An aspartate at the end of a strand, with a glutamate nearby and a hydrophobic patch alongside, marked the site on the bacterial protein Slr1614 where a nanobody was modelled to bind. All structures and outcomes here were computed rather than measured, so every verdict on binding is a prediction.

Target sequence: MFLHITAVTYLHEYQIDVLFNNGRRGVVDLRCELNGKMFEPLRELPLFAQVAIDPELETVVWPNGADFAPEFLYYLAFRDDPALQEQFQRWGYCAAPVEPRQTERRAPKRQKKPSARRVPVA

Starting nanobody: QVQLVESGGALVQPGGSLRLSCAASGFIFSIQFMRWYRQAPGKEREWVAGIYIETGYTSYEDSVKGRFTISRDDARNTVYLQMNSLKPEDTAVYYCAKIEFRGGRVIPDYWGQGTQVTVSS

In silico complex, binder last:
Amino acid sequence: MFLHITAVTYLHEYQIDVLFNNGRRGVVDLRCELNGKMFEPLRELPLFAQVAIDPELETVVWPNGADFAPEFLYYLAFRDDPALQEQFQRWGYCAAPVEPRQTERRAPKRQKKPSARRVPVA
Amino acid sequence: QVQLVESGGALVQPGGSLRLSCAASGFIFSIQFMRWYRQAPGKEREWVAGIYIETGYTSYEDSVKGRFTISRDDARNTVYLQMNSLKPEDTAVYYCAKIEFRGGRVIPDYWGQGTQVTVSS
């Protein structure tokens, strides 16, 4: 089953509340993820606060075209859940985290890719 | 007043190519999110491709990836859809849309009148 995001709400600073299609809801702090050409402009809070669900991509997007994979946001929201660690390993997220200033992330299998964020996490 | 005018639709053979244009006016083009949609007879309108004008970031529906290219000409406030390797299933009215971020959702706010593309063997 492909993971999708069905709702998003801006909270404050770089935090968003995300509802996933499996019924789980979580808060994601993106402060350390806004690096590189596509994401650095999102450090401006008025732009960051414009986050929205794109029904065609079924994930969060910003007016400059930035987006994140639903699996990456799920990982950030629930990274400490012991029941999910095997799933995160299958997605490639529990390897050594890449520093927040990097623009590359490992893309999970069969996932939509933002053009700026789809690289392996080392 | 927002106005979107599509052009370039035609009858073409399978395997052929066609370029659609969407001339835009009545808004600040350089900061817009623009999309092409299409609607075949008896079917719902579906997304085809999108472009964020300021950044040049593009996205495509899976069935057109590698065959269609969305682009823009900022001097003419125009968005293009280059369609290569056309198939009969690409037959549709193609619509240009200006996209708005409203109430936590991405929405087509304004539409053009559409241009007919017919791919016939």

Residues are numbered sequentially along each chain, not by an antibody scheme. The target's aspartate, Asp54, formed a salt bridge with Arg35 in the binder's CDR1. CDR2 lay against the target loop from Pro63 to Gly65. In CDR3, Phe101 rested on the hydrophobic patch, while Gly104 and Val106 made backbone hydrogen bonds with target Ile53. Each mutant changed the running best, initially this nanobody, and was compared with it.

## Mutant 1

Phe33Tyr with Thr55Asn gave a poorer predicted binder. Either ring at position 33 only grazed target Asp54. Asn55 kept threonine's hydrogen bond to the backbone of target Asn64 but lost the packing against that residue, a possible cost that could not be separated from the effect of Phe33Tyr.

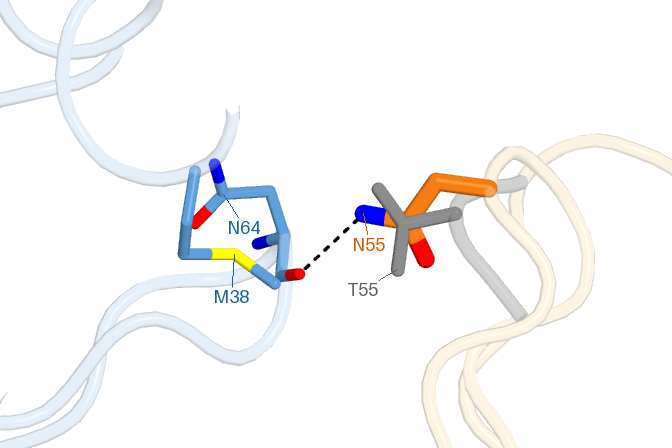
Thr55Asn is shown with the old side chain in gray, the new one in orange, and target Met38 and Asn64 in blue. Throughout, dashed lines are the polar contacts of just the one model drawn; a bond that most other predictions lack is treated as absent in the text.

## Mutant 2

Phe101Leu underperformed badly in silico. The phenyl ring had lain against target Ala52, Val61, Trp62 and Pro63, whereas the leucine mutant could not be placed reliably. Leucine is also hydrophobic, so the patch probably needed a broad, flat surface as well.

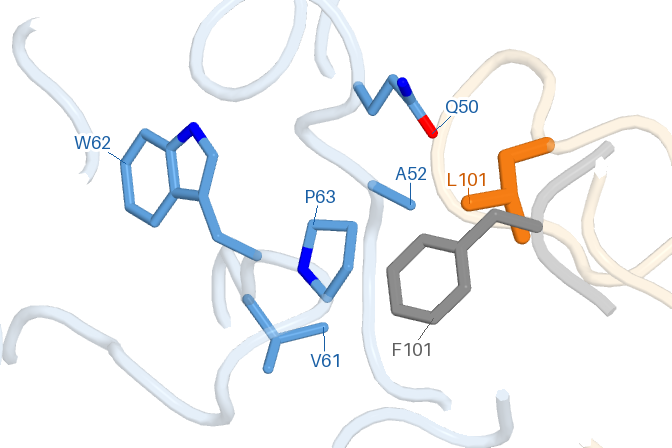
Phe101Leu is shown beside target Ala52, Val61, Trp62 and Pro63.

## Mutant 3

Combining Phe33Tyr and Val106Leu made a far poorer predicted binder. Phe33 had skimmed target Asp54, and Val106 had packed against it while bonding to the Ile53 backbone. No dependable complex emerged to show which change did the harm.

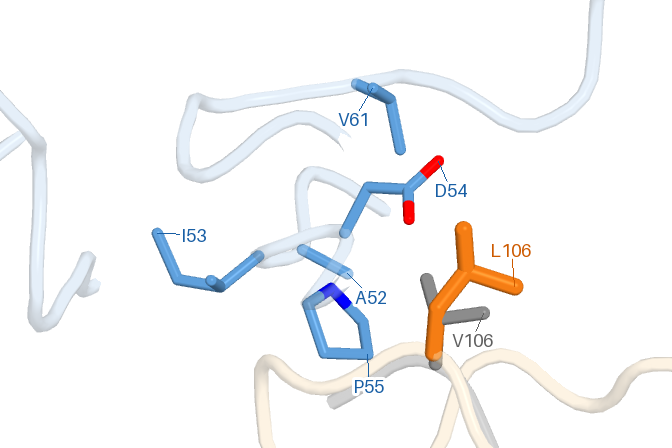
Val106Leu is shown near target Ile53, Asp54 and Pro55.

## Mutant 4

Tyr52Phe performed about the same in silico and was not kept. Phenylalanine covered target Pro63, Asn64 and Gly65 just as tyrosine had, and binder Val106 gained packing against target Ile53. The hydroxyl therefore seemed dispensable.

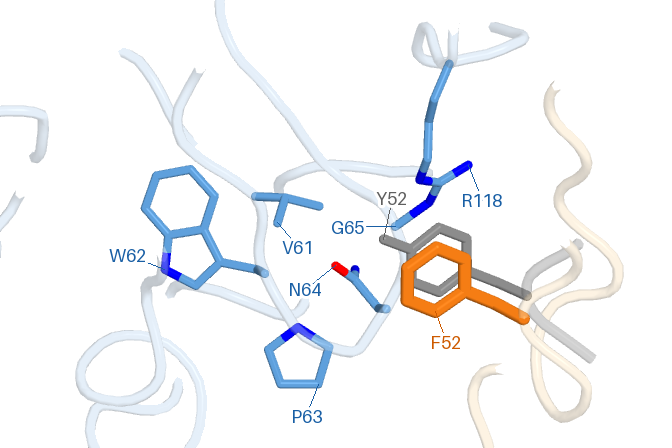
Tyr52Phe is shown with target Pro63, Asn64 and Gly65.

## Mutant 5

Arg35Lys, Thr55Gln and Arg105Leu together left predicted binding essentially unchanged, and none was carried forward. Lys35 formed salt bridges with target Asp54 and Glu56, where arginine had bridged only Asp54. Gln55 still touched target Asn64 but lost the hydrogen bond, and position 105 remained peripheral. Binder Val106 again gained contact with target Ile53. Gains and losses may have cancelled.

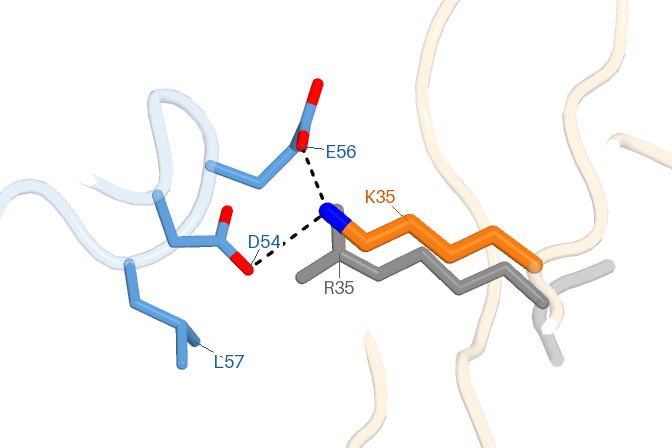
Arg35Lys is shown with target Asp54, Glu56 and Leu57.

## Mutant 6

On its own, Val106Leu produced a poorer predicted binder. Valine had paired its backbone with target Ile53 and leaned on Asp54, but the arrangement with leucine was uncertain. Valine branches at its beta carbon and favors an extended backbone, which may have suited this pairing with a target strand.

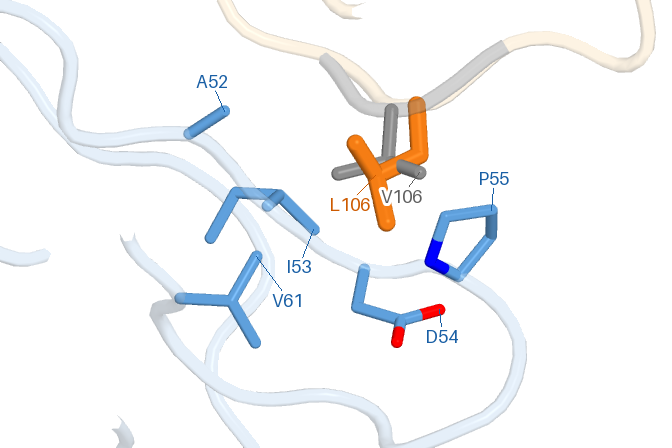
Val106Leu is shown alongside target Ala52, Ile53 and Asp54.

## Mutant 7

Phe101Tyr underperformed the running best in silico. Phenylalanine's fit against the target's hydrophobic patch gave way to a doubtful placement. Since tyrosine adds only a hydroxyl, that polar group may have lacked room or a hydrogen-bond partner.

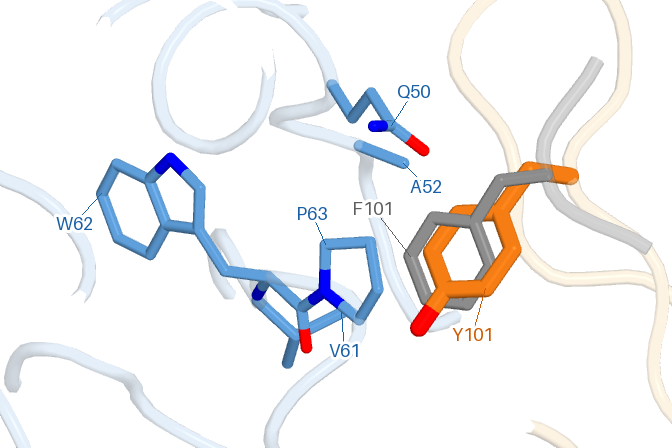
Phe101Tyr is shown among target Gln50, Ala52, Val61, Trp62 and Pro63.

## Mutant 8

With Phe101Ile, the nanobody was a much poorer predicted binder. No reliable contacts replaced those of the ring on the target patch. Both aliphatic replacements had now cost more than tyrosine, suggesting that aromatic shape mattered here.

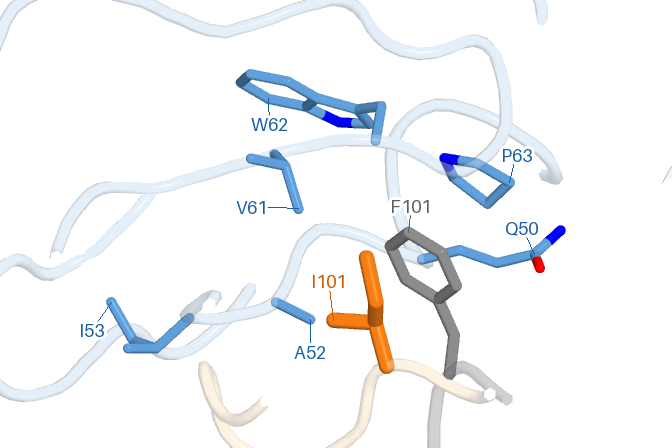
Phe101Ile is laid onto the earlier design's pose, near target Ala52, Val61, Trp62 and Pro63.

## Mutant 9

Phe33Arg plus Tyr52Leu underperformed by a wide margin in silico. Phe33 had sat at the fringe of target Asp54 and Tyr52 against the Pro63 loop, but the mutant found no convincing position. Losing either ring could have been responsible, and an added positive charge evidently did not compensate.

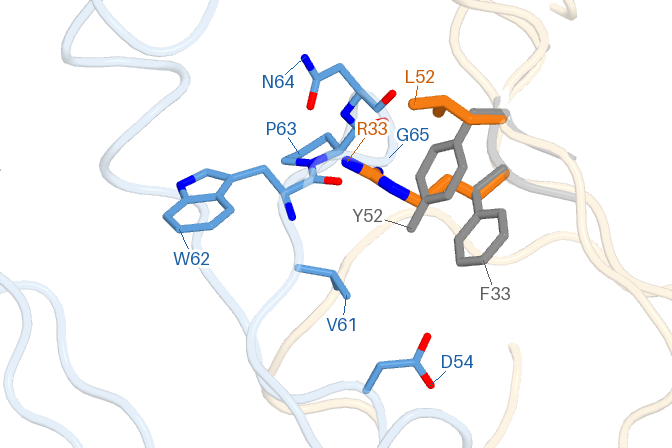
Tyr52Leu and Phe33Arg are overlaid on the earlier pose, with target Asp54, Pro63, Asn64 and Gly65.

## Mutant 10

Arg35Gln yielded a far poorer predicted binder. Arginine had paired with target Asp54 and rested against Glu56, while the glutamine complex was unresolved. A neutral amide cannot form a salt bridge, and lysine had been tolerated in mutant 5, so positive charge was the likely requirement.

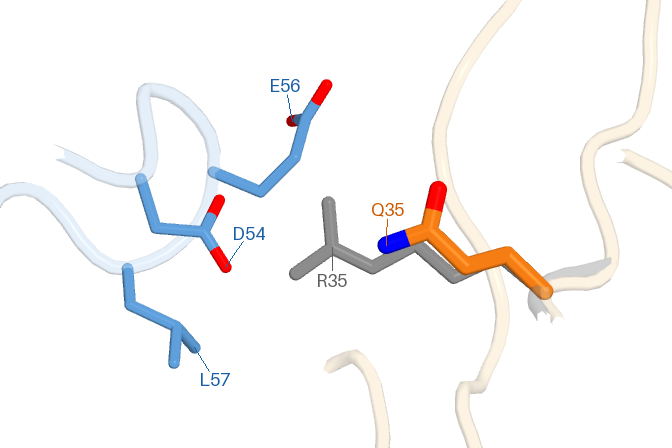
Arg35Gln is placed on the earlier pose, beside target Asp54, Glu56 and Leu57.

## Mutant 11

Phe33Pro and Met34Ile sharply underperformed in silico. Phe33 had hardly reached target Asp54 and Met34 had no consistent target contact, so lost contacts did not explain the result or the mutant's uncertain placement. Proline restricts the backbone and might have distorted CDR1.

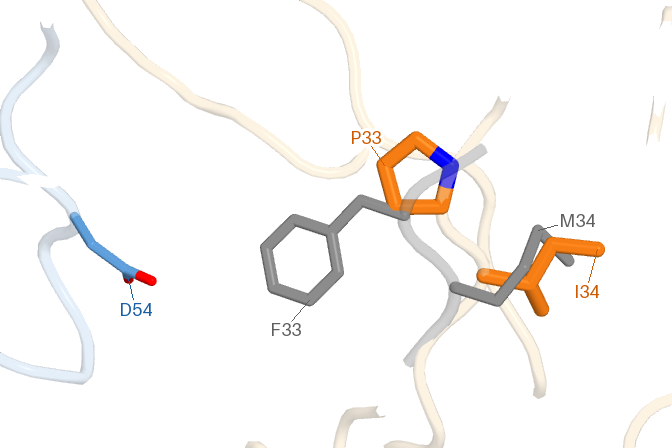
Phe33Pro and Met34Ile are superimposed on the earlier pose, near target Asp54.

## Mutant 12

A much poorer predicted binder came from Phe101Ile, Arg105Lys and Val106Tyr. The changes removed the ring on the hydrophobic patch, a loosely contacting arginine and the valine beside target Asp54, leaving no trustworthy model of the complex. Phe101Ile had caused a large loss alone, so little could be learned about its companions.

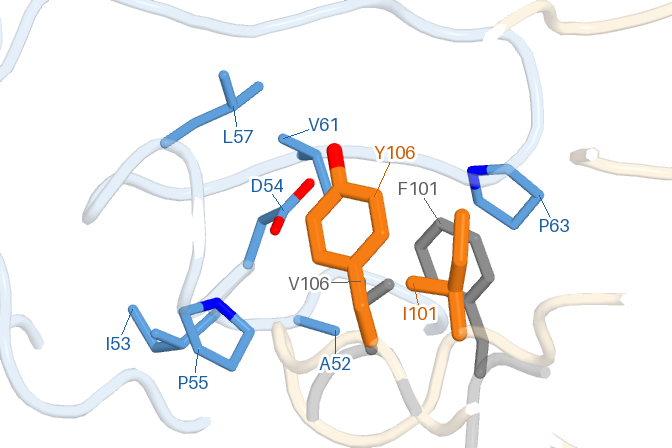
Phe101Ile and Val106Tyr are laid onto the earlier pose, with target Ala52, Ile53, Asp54 and Val61.

## Mutant 13

Arg35Lys, Tyr52Phe and Phe101Trp together outperformed the starting design in silico, and this mutant became the running best. Lys35 retained the salt bridge to target Asp54, and Phe52 added target Val61 to its loop contacts. Trp101 covered target Ala52, Trp62 and Pro63, though not Val61 as phenylalanine had. Binder Tyr37 also gained a hydrogen bond and packing with target Glu56. The larger ring at 101 plausibly suited the patch, but no mutant isolated its contribution.

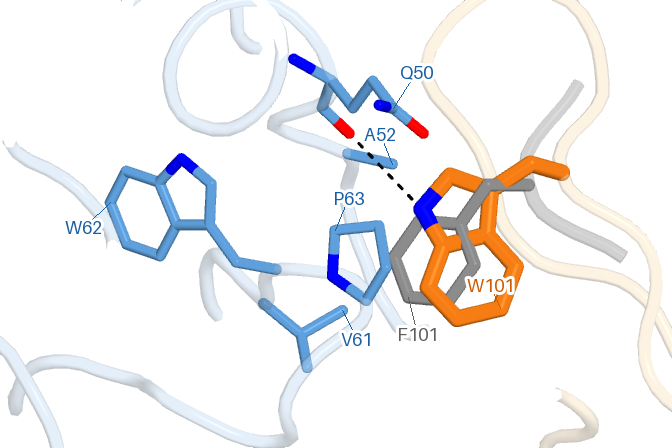
Phe101Trp is shown with target Ala52, Val61, Trp62 and Pro63.

## Mutant 14

Adding Arg105Tyr made a better predicted binder, and the change was kept. Arginine had only brushed target Thr6, Ala52, Ile53 and Pro55. Tyrosine hydrogen-bonded to the Thr6 backbone and settled against Ile53. A rigid ring with a polar tip probably served these neighbors better than a flexible, charged chain.

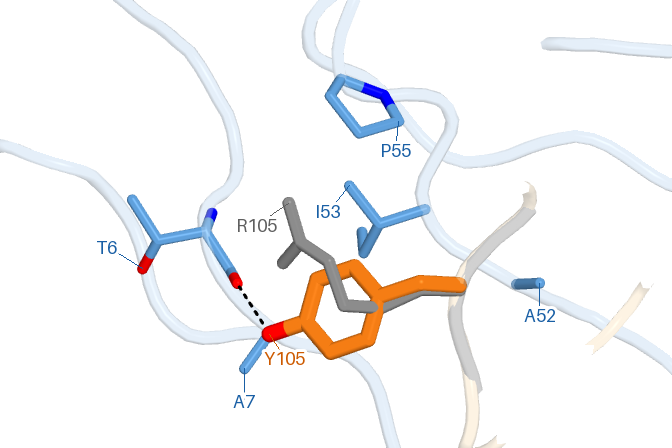
Arg105Tyr is shown near target Thr6, Ala52, Ile53 and Pro55.

## Mutant 15

Phe52Met with Val106Leu heavily underperformed the running best in silico. Phe52 had spanned target Val61 and the Pro63 loop, and Val106 had lain along Ile53 and Asp54, but the new contacts could not be established. Leucine had already been harmful alone, and losing the ring at 52 may have added to the cost.

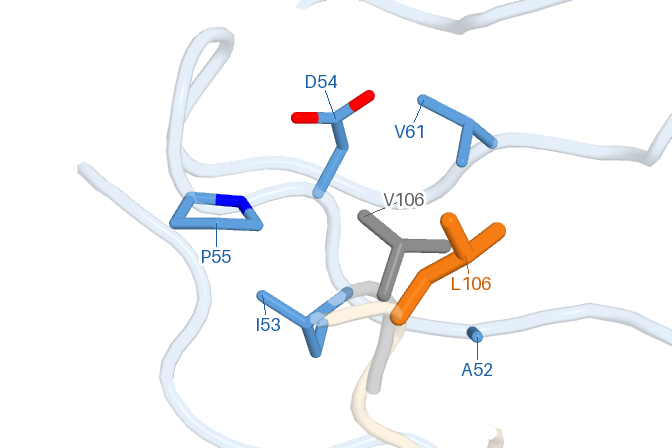
Val106Leu is shown beside target Ile53, Asp54 and Val61.

## Mutant 16

The pairing of Phe33Trp and Thr55Ser was a far poorer predicted binder. Phe33 had been marginal to target Asp54, while Thr55 had both bonded to and packed against target Asn64. With no secure placement for the mutant, tryptophan's bulk and the loss of threonine's methyl group both remained possible causes.

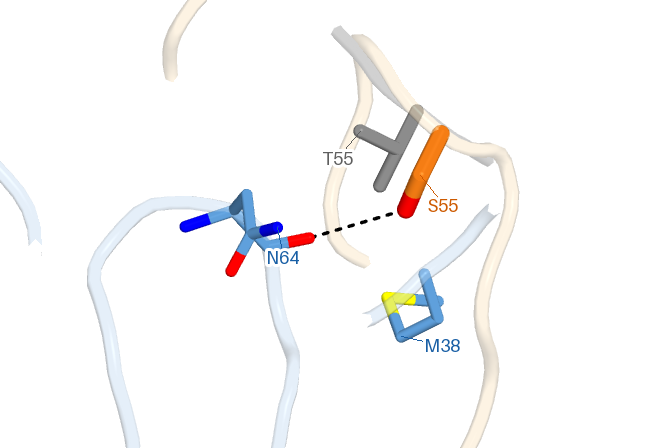
Thr55Ser is shown with target Met38 and Asn64.

## Mutant 17

Tyr57Ile and Ser59Thr outperformed the running best in silico and were retained. Ile57 kept tyrosine's contact with target Met38 but gave up Gly65. Thr59 packed against target Leu57, which serine had scarcely reached. Compact, branched side chains may have fitted these nonpolar neighbors better, though neither change was tested alone.

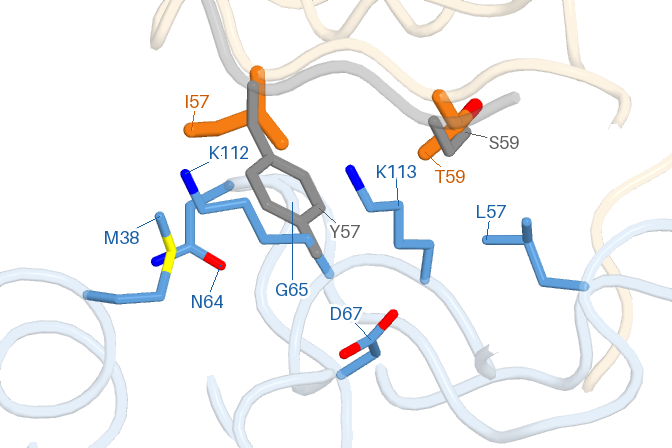
Tyr57Ile and Ser59Thr are shown with target Met38, Leu57 and Gly65.

## What the predictions favored

Mutant 17 was the overall best and a far better predicted binder than the start, with a confidently modelled interface. It carried Arg35Lys, Tyr52Phe, Tyr57Ile, Ser59Thr, Phe101Trp and Arg105Tyr.

Final nanobody: QVQLVESGGALVQPGGSLRLSCAASGFIFSIQFMKWYRQAPGKEREWVAGIFIETGITTYEDSVKGRFTISRDDARNTVYLQMNSLKPEDTAVYYCAKIEWRGGYVIPDYWGQGTQVTVSS

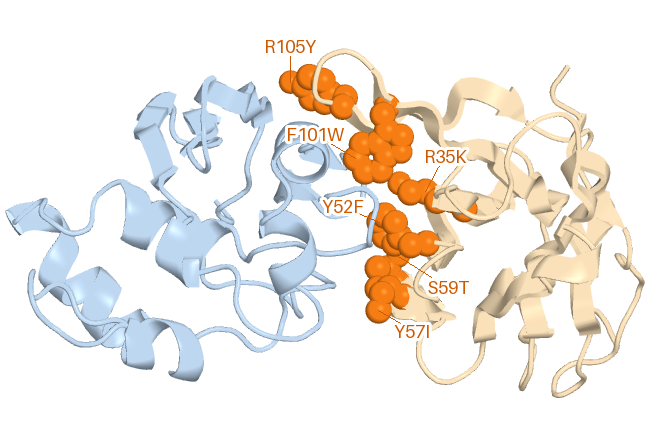
The final complex is shown with the target in pale blue, the binder in pale orange and the changed side chains as orange spheres.

Around the target's acidic residues, the predictions favored lysine or arginine at binder position 35 to meet Asp54, with binder Tyr37 and Trp47 against Glu56. The target patch of Ala52, Val61, Trp62 and Pro63 called for phenylalanine or tryptophan at 101, and the adjoining loop for an aromatic ring at 52 and threonine at 55. Along target Ile53, the best design kept the backbone bonds of Gly104 and Val106 and added Tyr105, which reached target Thr6. Binder Ile57 and Thr59 supplied packing against target Met38 and Leu57.

The predictions argued against neutral glutamine at 35, an aliphatic residue or tyrosine at 101, and leucine at 106. Every mutant that replaced binder Phe33 or removed the ring at 52 also fared worse, but those changes always came with others, so the case for avoiding them was less certain.